# Reading a nanobody's interface with ClpS

Our target is the ATP-dependent Clp protease adapter protein ClpS from Helicobacter.

Target sequence: MPKQNQIENATETLEKLQEPIRYKVILLNDDYTTQDFVIEILQKVFHKGFEESLNLMLQIHHNGRGMCGIYPYDIAETKAMQVRKMAKEKQFPLRAILEKI

Starting nanobody, with each chain numbered sequentially: QWQLVESGGGLVQAGGSLRLSCTASGRTLRVLASGWYRQTAGNEREWVAFIFESGGTRYADSVKGRFTISRDNAKNTVYLQMNSLKPEDTAVYYCARVAVTPDGLSWEWYWGQGTPVTVSS

In silico complex, binder last:
Amino acid sequence: MPKQNQIENATETLEKLQEPIRYKVILLNDDYTTQDFVIEILQKVFHKGFEESLNLMLQIHHNGRGMCGIYPYDIAETKAMQVRKMAKEKQFPLRAILEKI
Amino acid sequence: QWQLVESGGGLVQAGGSLRLSCTASGRTLRVLASGWYRQTAGNEREWVAFIFESGGTRYADSVKGRFTISRDNAKNTVYLQMNSLKPEDTAVYYCARVAVTPDGLSWEWYWGQGTPVTVSS
């Protein structure tokens, strides 16, 4: 988050303006990525337990999308890139997108 | 009411084999995933193996290569073949299924009552 370093800004105002903008990382359903691979992603990239990963995979499959976590931009983008890299290695079209809160 | 009934547990020597079965009875529901958990005294349940609607499988690292999950849809039964059993496999084994709710709008987890497995040294 850009720092408003203008000399007229109050410290308390600058601290509020410096709060990191947070993003949802969202996985999108497709017809080719396997259920077991989605669970692997949720466990390895998003550190979810098996049961939570299975439930979220089902949500993605049936609802078209699922929210995997909320992070500051740099962390959210890193996780989305890791998802895309792992999917590409397996030749899956799995997509991860960011949505600003 | 949809009921899961496990069988096949018991006492076995280390290095031996058991096959657990889990049969569903009652209303027919669309099953999205079926699998097994296990629990030792004083610990949380841990997942063991799952088979998904598509036929894909996943195994916990501690059982890979020794356990095989399979199903027979005509019998509405899921199996866990447990080979090369070790004393640390001693646990109560619980069948679990994830199925679409009767209204078709959601899904729920269903659990068996558990079947004890003891692997002696």

Every structure here is predicted, and every change in binding is computed from those structures rather than measured.

## Round 1

We begin with L32T/F50V/W107E, and computed binding goes down sharply. Originally, binder Leu32 rests on target Leu58, binder Phe50 on target Phe50 and Leu54, and binder Trp107 on target Leu58, Gln59 and His62. The variant cannot be placed reliably. Losing so much hydrophobic surface is the likely cause, though we cannot blame any single mutation.

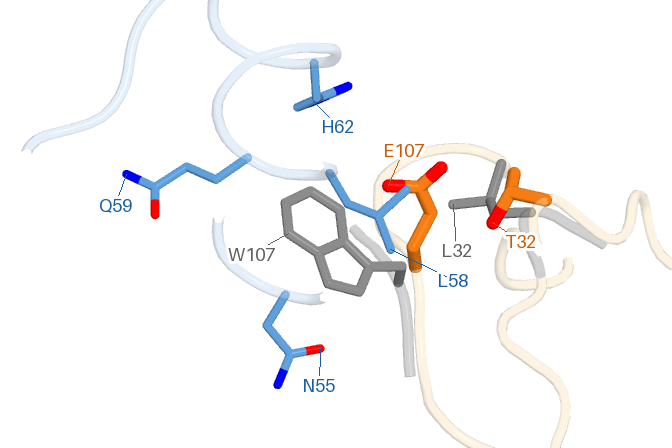
W107E and L32T, with old side chains gray, new ones orange, and target Asn55, Leu58, Gln59 and His62 blue. Dashes in these pictures mark polar contacts in a single prediction; the description keeps to bonds found in a majority of the models.

## Round 2

With W107L, predicted affinity increases. Leucine covers the same target residues as tryptophan, while binder Ala33 reaches target Leu58 and binder Arg58 bonds to the backbone of target Asp36. Perhaps the smaller side chain lets the nanobody settle differently. This becomes the parent sequence, on which we build.

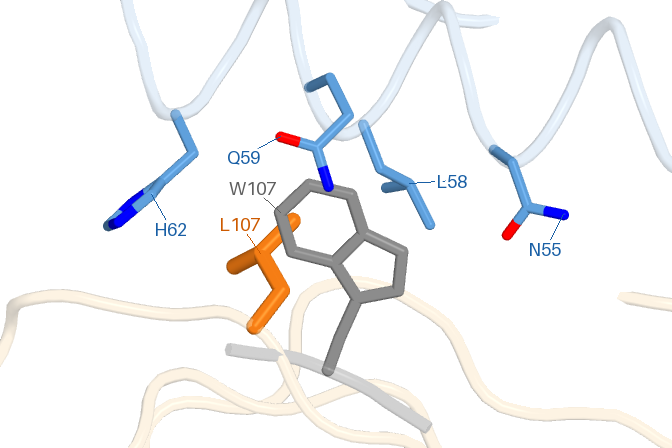
W107L beside target Asn55, Leu58, Gln59 and His62.

## Round 3

Next, S106L leaves computed binding about level. Either side chain at this CDR3 position only grazes target His62, so the added hydrophobic surface seems to have little to cover. We keep the parent sequence.

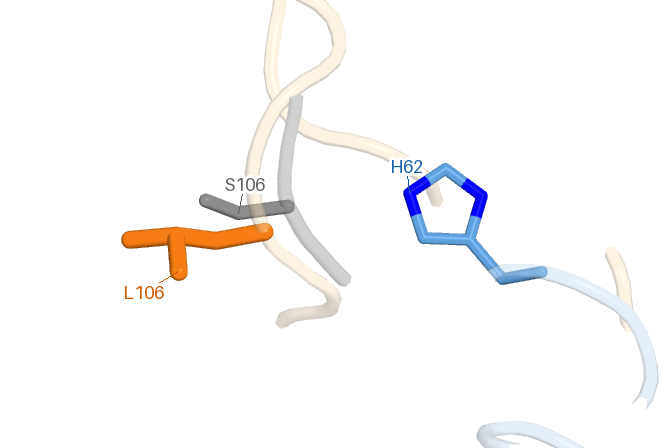
S106L near target His62.

## Round 4

For L32F, in CDR1, the predicted effect is strongly negative. The ring meets target Leu58 and His61, as leucine does, but its neighbours rearrange: binder Ala33 leaves target Leu58, and binder Glu53 and Ser54 lose hydrogen bonds to target His61 and Gln35, respectively. Despite new contacts elsewhere, the ring may be too bulky here.

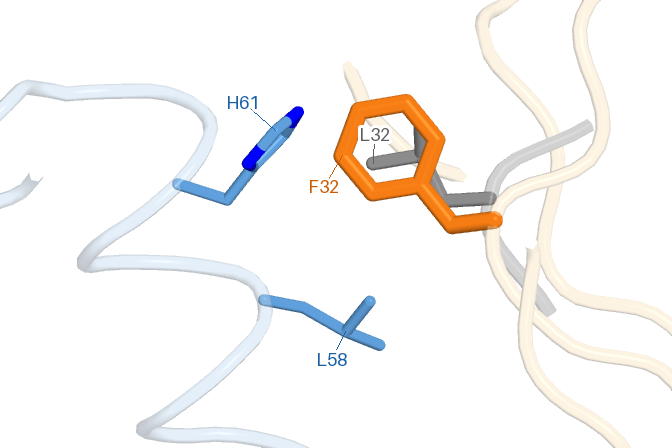
L32F against target Leu58 and His61.

## Round 5

V100D/L107W is superior by the score. Binder Asp100 replaces valine's nonpolar contact with a hydrogen bond to target His62, and the returning tryptophan keeps leucine's partners. A carboxylate suits histidine, but these CDR3 mutations arrive together, so we cannot divide the credit. Both enter the parent sequence.

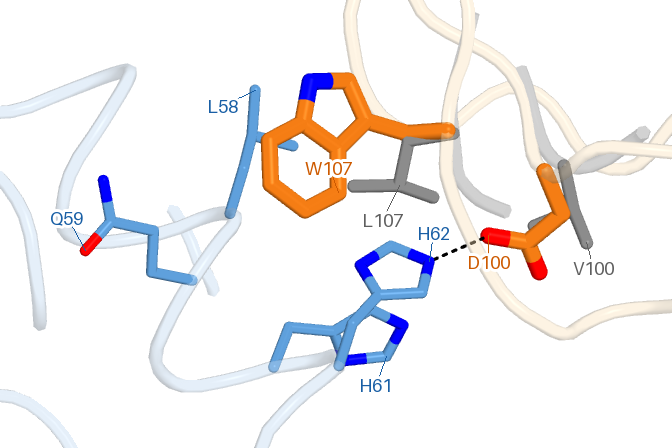
L107W and V100D by target Leu58, Gln59, His61 and His62, with the old binder laid onto the new pose.

## Round 6

Now take E53Y, in CDR2: predicted affinity decreases. Glutamate hydrogen-bonds to target Gln35, which tyrosine hardly reaches, and binder Ser54 also loses its bond to target Asp36. The large ring probably disturbs this polar corner.

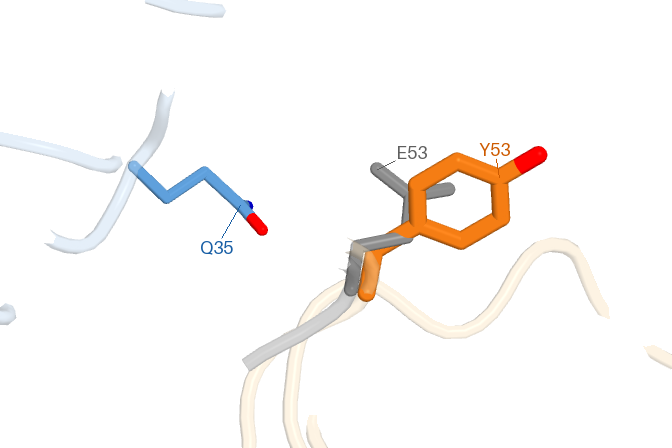
E53Y near target Gln35.

## Round 7

R30S/G56V/D100N sends computed binding far down. Binder position 30 loses its faint contact with target Gln35 and His61, and Asn100 fails to keep the hydrogen bond to target His62. Binder Val56 now presses against target Asp36, possibly crowding a charged group where glycine leaves room. Any of the three could contribute.

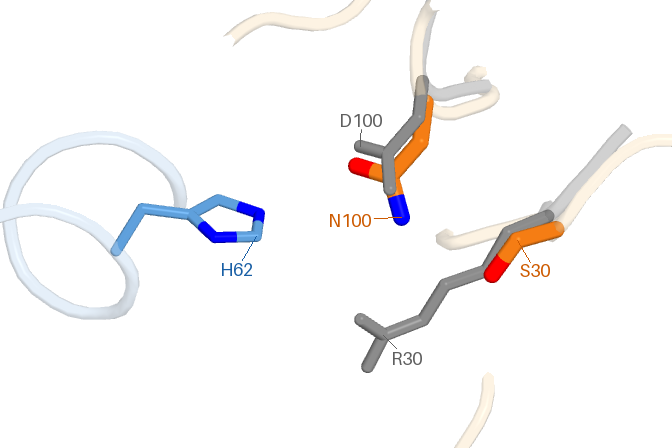
D100N and R30S with target His62, the old binder overlaid on the new pose.

## Round 8

F52W/S54Y/L105T is far inferior by the score. Binder position 52 keeps target Ile39 but trades target Asp36 and Phe50 for Leu54. Binder Tyr54 gives up serine's contact with target Thr34 and its bond to Asp36, while binder Thr105 loses a marginal touch on target His62. Two enlarged side chains may be more than CDR2 can fit.

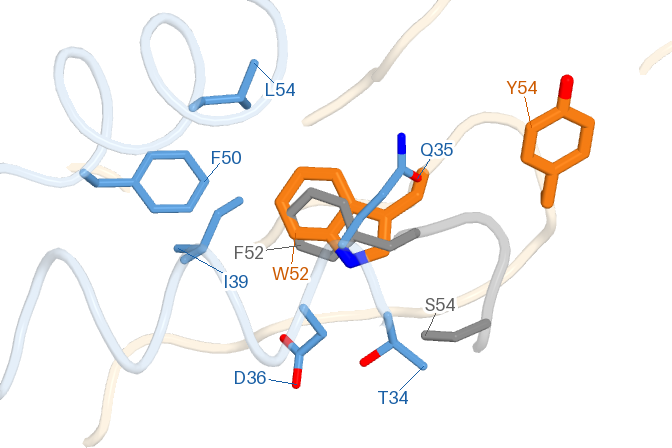
F52W and S54Y with target Thr34, Gln35, Asp36, Ile39, Phe50 and Leu54.

## Round 9

The predicted effect of V98A/D100V is neutral. Binder Ala98 largely withdraws from target Leu58, and binder Val100 leans on target His62 without a hydrogen bond. That bond looks dispensable, unless other shifts compensate, such as binder Tyr37 bonding to target Glu51. The parent sequence stands.

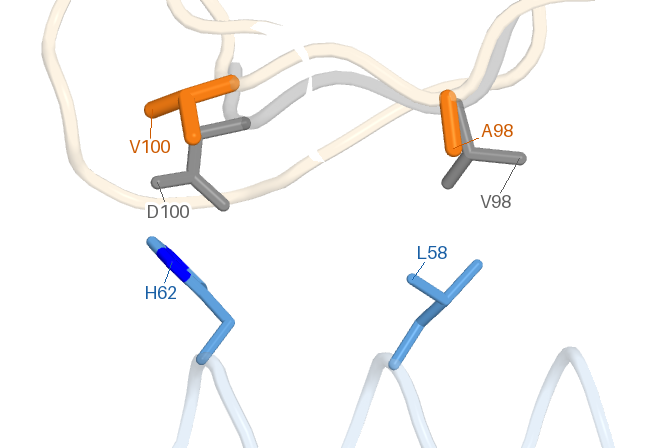
D100V and V98A by target Leu58 and His62, the old binder overlaid on the new pose.

## Round 10

With L105F, predicted affinity hardly moves. Both leucine and phenylalanine merely brush target His62, suggesting that this CDR3 position lies at the rim.

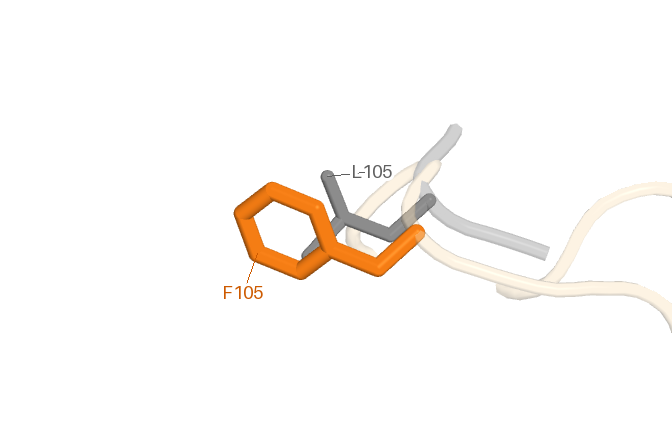
L105F, with no target residue close enough to draw.

## Round 11

L105S ties with the parent sequence by the score. Serine skims target His62 just as leucine does, so size and polarity seem to matter little here. We keep leucine.

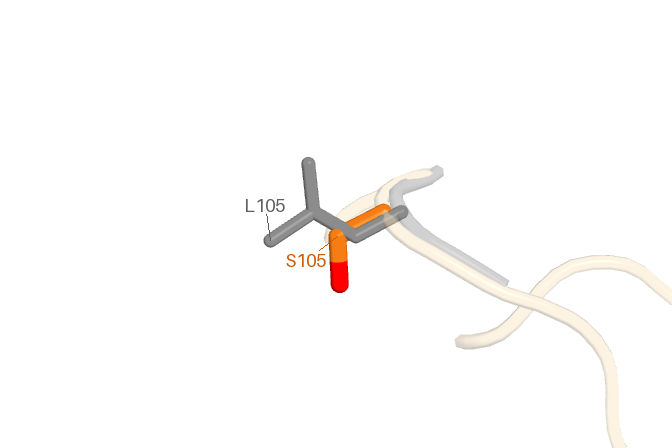
L105S, with no target residue within drawing range.

## Round 12

With S54D/V98A/W107F, computed binding goes up substantially. Binder position 54 shifts from target Thr34 and Asp36 to Gln35, lying against it and forming hydrogen bonds that involve each residue's backbone. Target Gln35 begins a helix, where exposed backbone amides often welcome aspartate.

Binder Phe107 retains target Leu58, Gln59 and His62, and as binder Ala98 retreats from that leucine, binder Ala33 reaches it. This round cannot separate the mutations, and all three join the parent sequence.

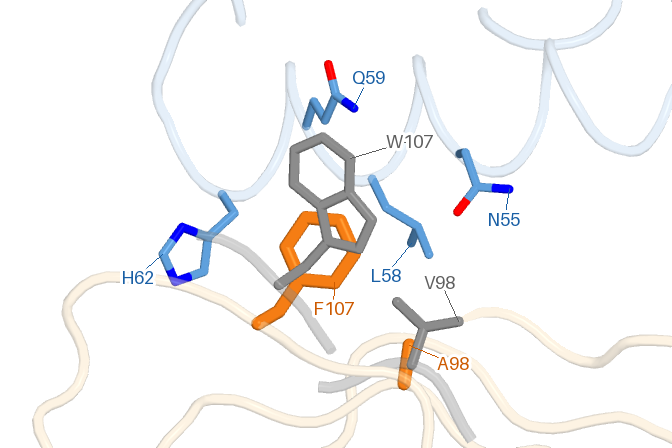
W107F and V98A by target Asn55, Leu58, Gln59 and His62, the old binder overlaid on the new pose.

## Round 13

S106N makes no appreciable difference to predicted affinity. Binder residue 106 now bonds to target His62 through its backbone, which asparagine can offer as readily as serine. Serine stays.

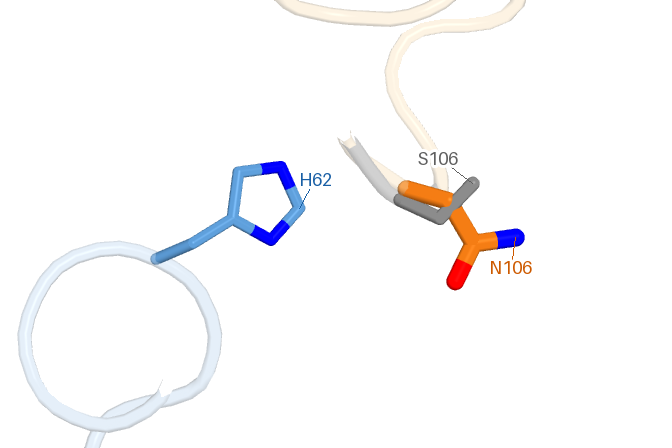
S106N beside target His62.

## Round 14

For D54I/T57S, predicted affinity decreases steeply. Binder Ile54 still bonds to target Gln35 through its backbone and adds contact with target His61, while binder position 57 remains barely within reach of target Asp36. The contacts alone do not explain the drop, though losing a carboxylate at the helix start might.

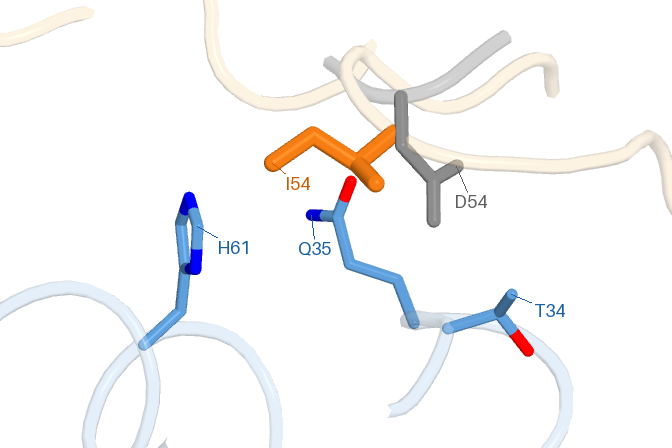
D54I among target Thr34, Gln35 and His61.

## Round 15

D54S/F107W has a large negative predicted effect. Binder Ser54 holds target Gln35 only through its own backbone, and binder Trp107 misses target Gln59. Notice that binder Ala98 remains, so the gain in round 12 probably depends on Asp54, Phe107 or both.

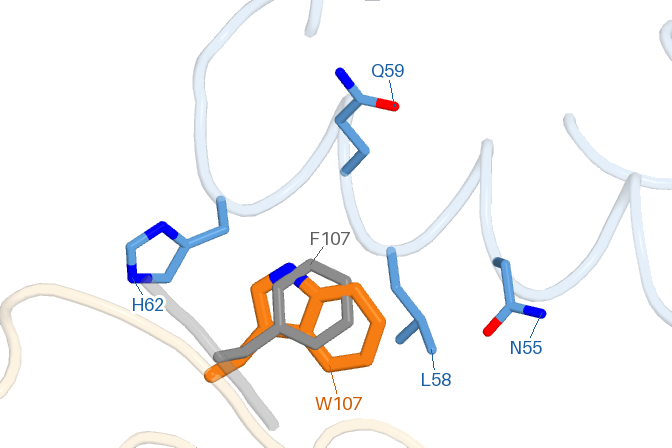
F107W beside target Asn55, Leu58, Gln59 and His62.

## Round 16

Computed binding goes down with R58G/D100N/G104F. Binder Arg58, in CDR2, forms a salt bridge with target Asp36, bonds to its backbone and to target Gln43, and lies along target Ile39 and Phe50. Glycine gives all that up. The other two positions keep their contacts with target His62, so the missing arginine is our likeliest explanation.

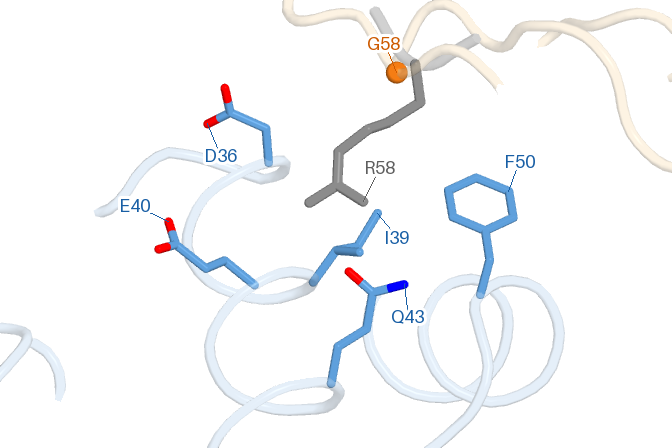
R58G facing target Asp36, Ile39, Glu40, Gln43 and Phe50.

## Round 17

By the score, F50H/R58Y/G104K is greatly inferior. Binder Tyr58 keeps arginine's partners but cannot form the salt bridge. Binder His50 still meets target Phe50 and Leu54, setting a more polar ring against hydrophobic residues, and binder Lys104 stays peripheral. The framework also loses contact with target Glu51. Several costs may be adding up.

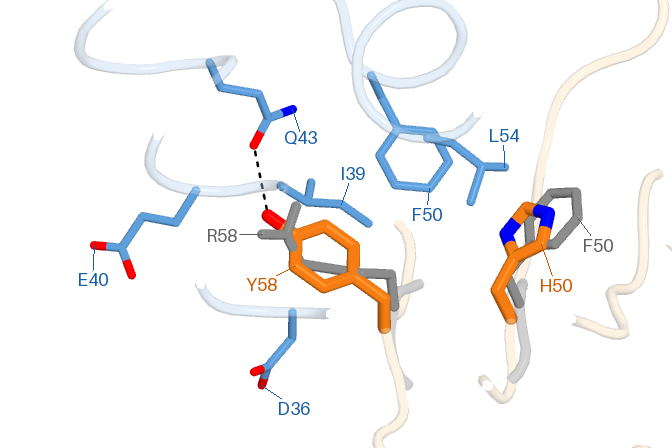
R58Y and F50H with target Asp36, Ile39, Glu40, Gln43, Phe50 and Leu54.

## Round 18

After E53A/D100V, computed binding holds steady. Binder Ala53 loses the hydrogen bond to target His61 but preserves its backbone bond to target Gln35. Binder Val100 again swaps a hydrogen bond for nonpolar contact with target His62. Neither carboxylate appears essential, and the parent sequence is unchanged.

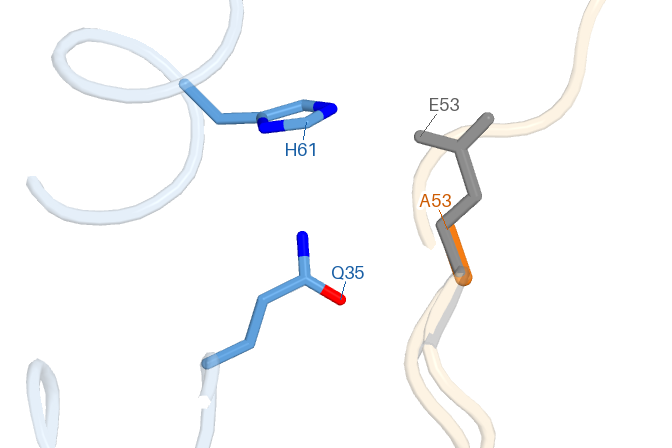
E53A near target Gln35 and His61.

## Round 19

The predicted effect of F52Y/R58H/S106I is negative. Binder Tyr52 keeps phenylalanine's contacts and adds a hydrogen bond to target Asp36. Binder His58 bonds there too, but loses the salt bridge and its reach to target Ile39 and Gln43, while binder Ile106 loses the backbone bond to target His62. Replacing arginine is again a plausible, unisolated cause.

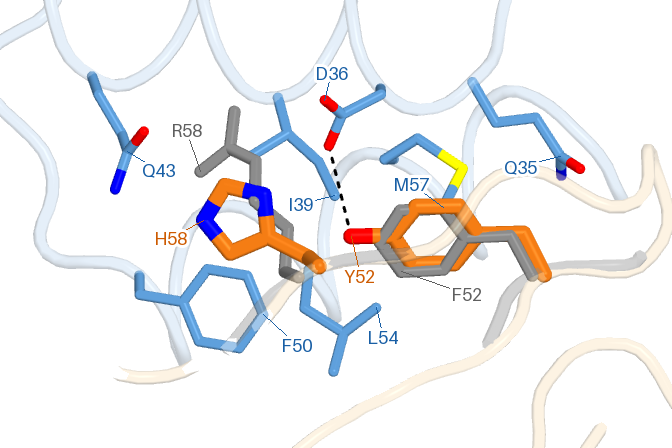
F52Y and R58H with target Gln35, Asp36, Ile39, Gln43, Phe50, Leu54 and Met57.

## What ClpS wants from a binder

Our best design comes from round 12 and differs from the start by S54D/V98A/V100D/W107F. Its predicted affinity is much higher, and its interface is modelled with confidence.

Final sequence: QWQLVESGGGLVQAGGSLRLSCTASGRTLRVLASGWYRQTAGNEREWVAFIFEDGGTRYADSVKGRFTISRDNAKNTVYLQMNSLKPEDTAVYYCARAADTPDGLSFEWYWGQGTPVTVSS

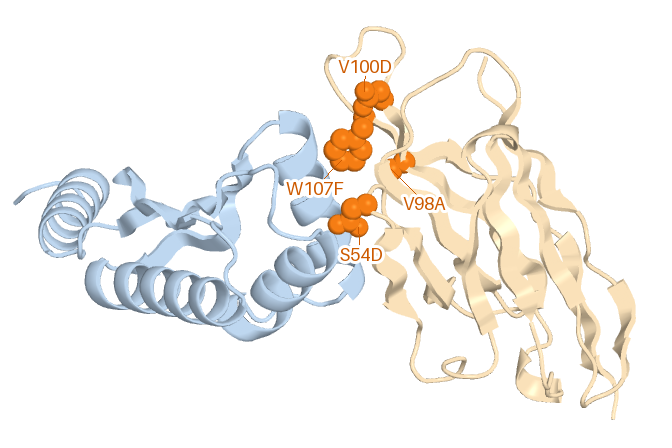
The final complex, with the target pale blue, the binder pale orange and side chains that differ from the start as orange spheres.

The predictions favor hydrophobic cover for the target's helices. Binder Trp47, Phe50, Phe52 and Trp109 together cover target Ile39, Phe50, Leu54, Met57 and Leu58. Binder position 107 adds a hydrophobic side chain over target Leu58, Gln59 and His62, and it need not be as large as tryptophan.

Beside that surface, the favored design has two charged CDR2 residues: Asp54 at target Gln35, and Arg58 spanning target Asp36 to Gln43. The evidence for both comes from combined mutations. Binder positions 105 and 106 are tolerant, and position 100 appears to accept aspartate or valine.

The predictions argue against phenylalanine at binder position 32 and tyrosine at 53. With less certainty, they also warn us against crowding CDR2, replacing Asp54 or Arg58, and turning the hydrophobic contacts polar.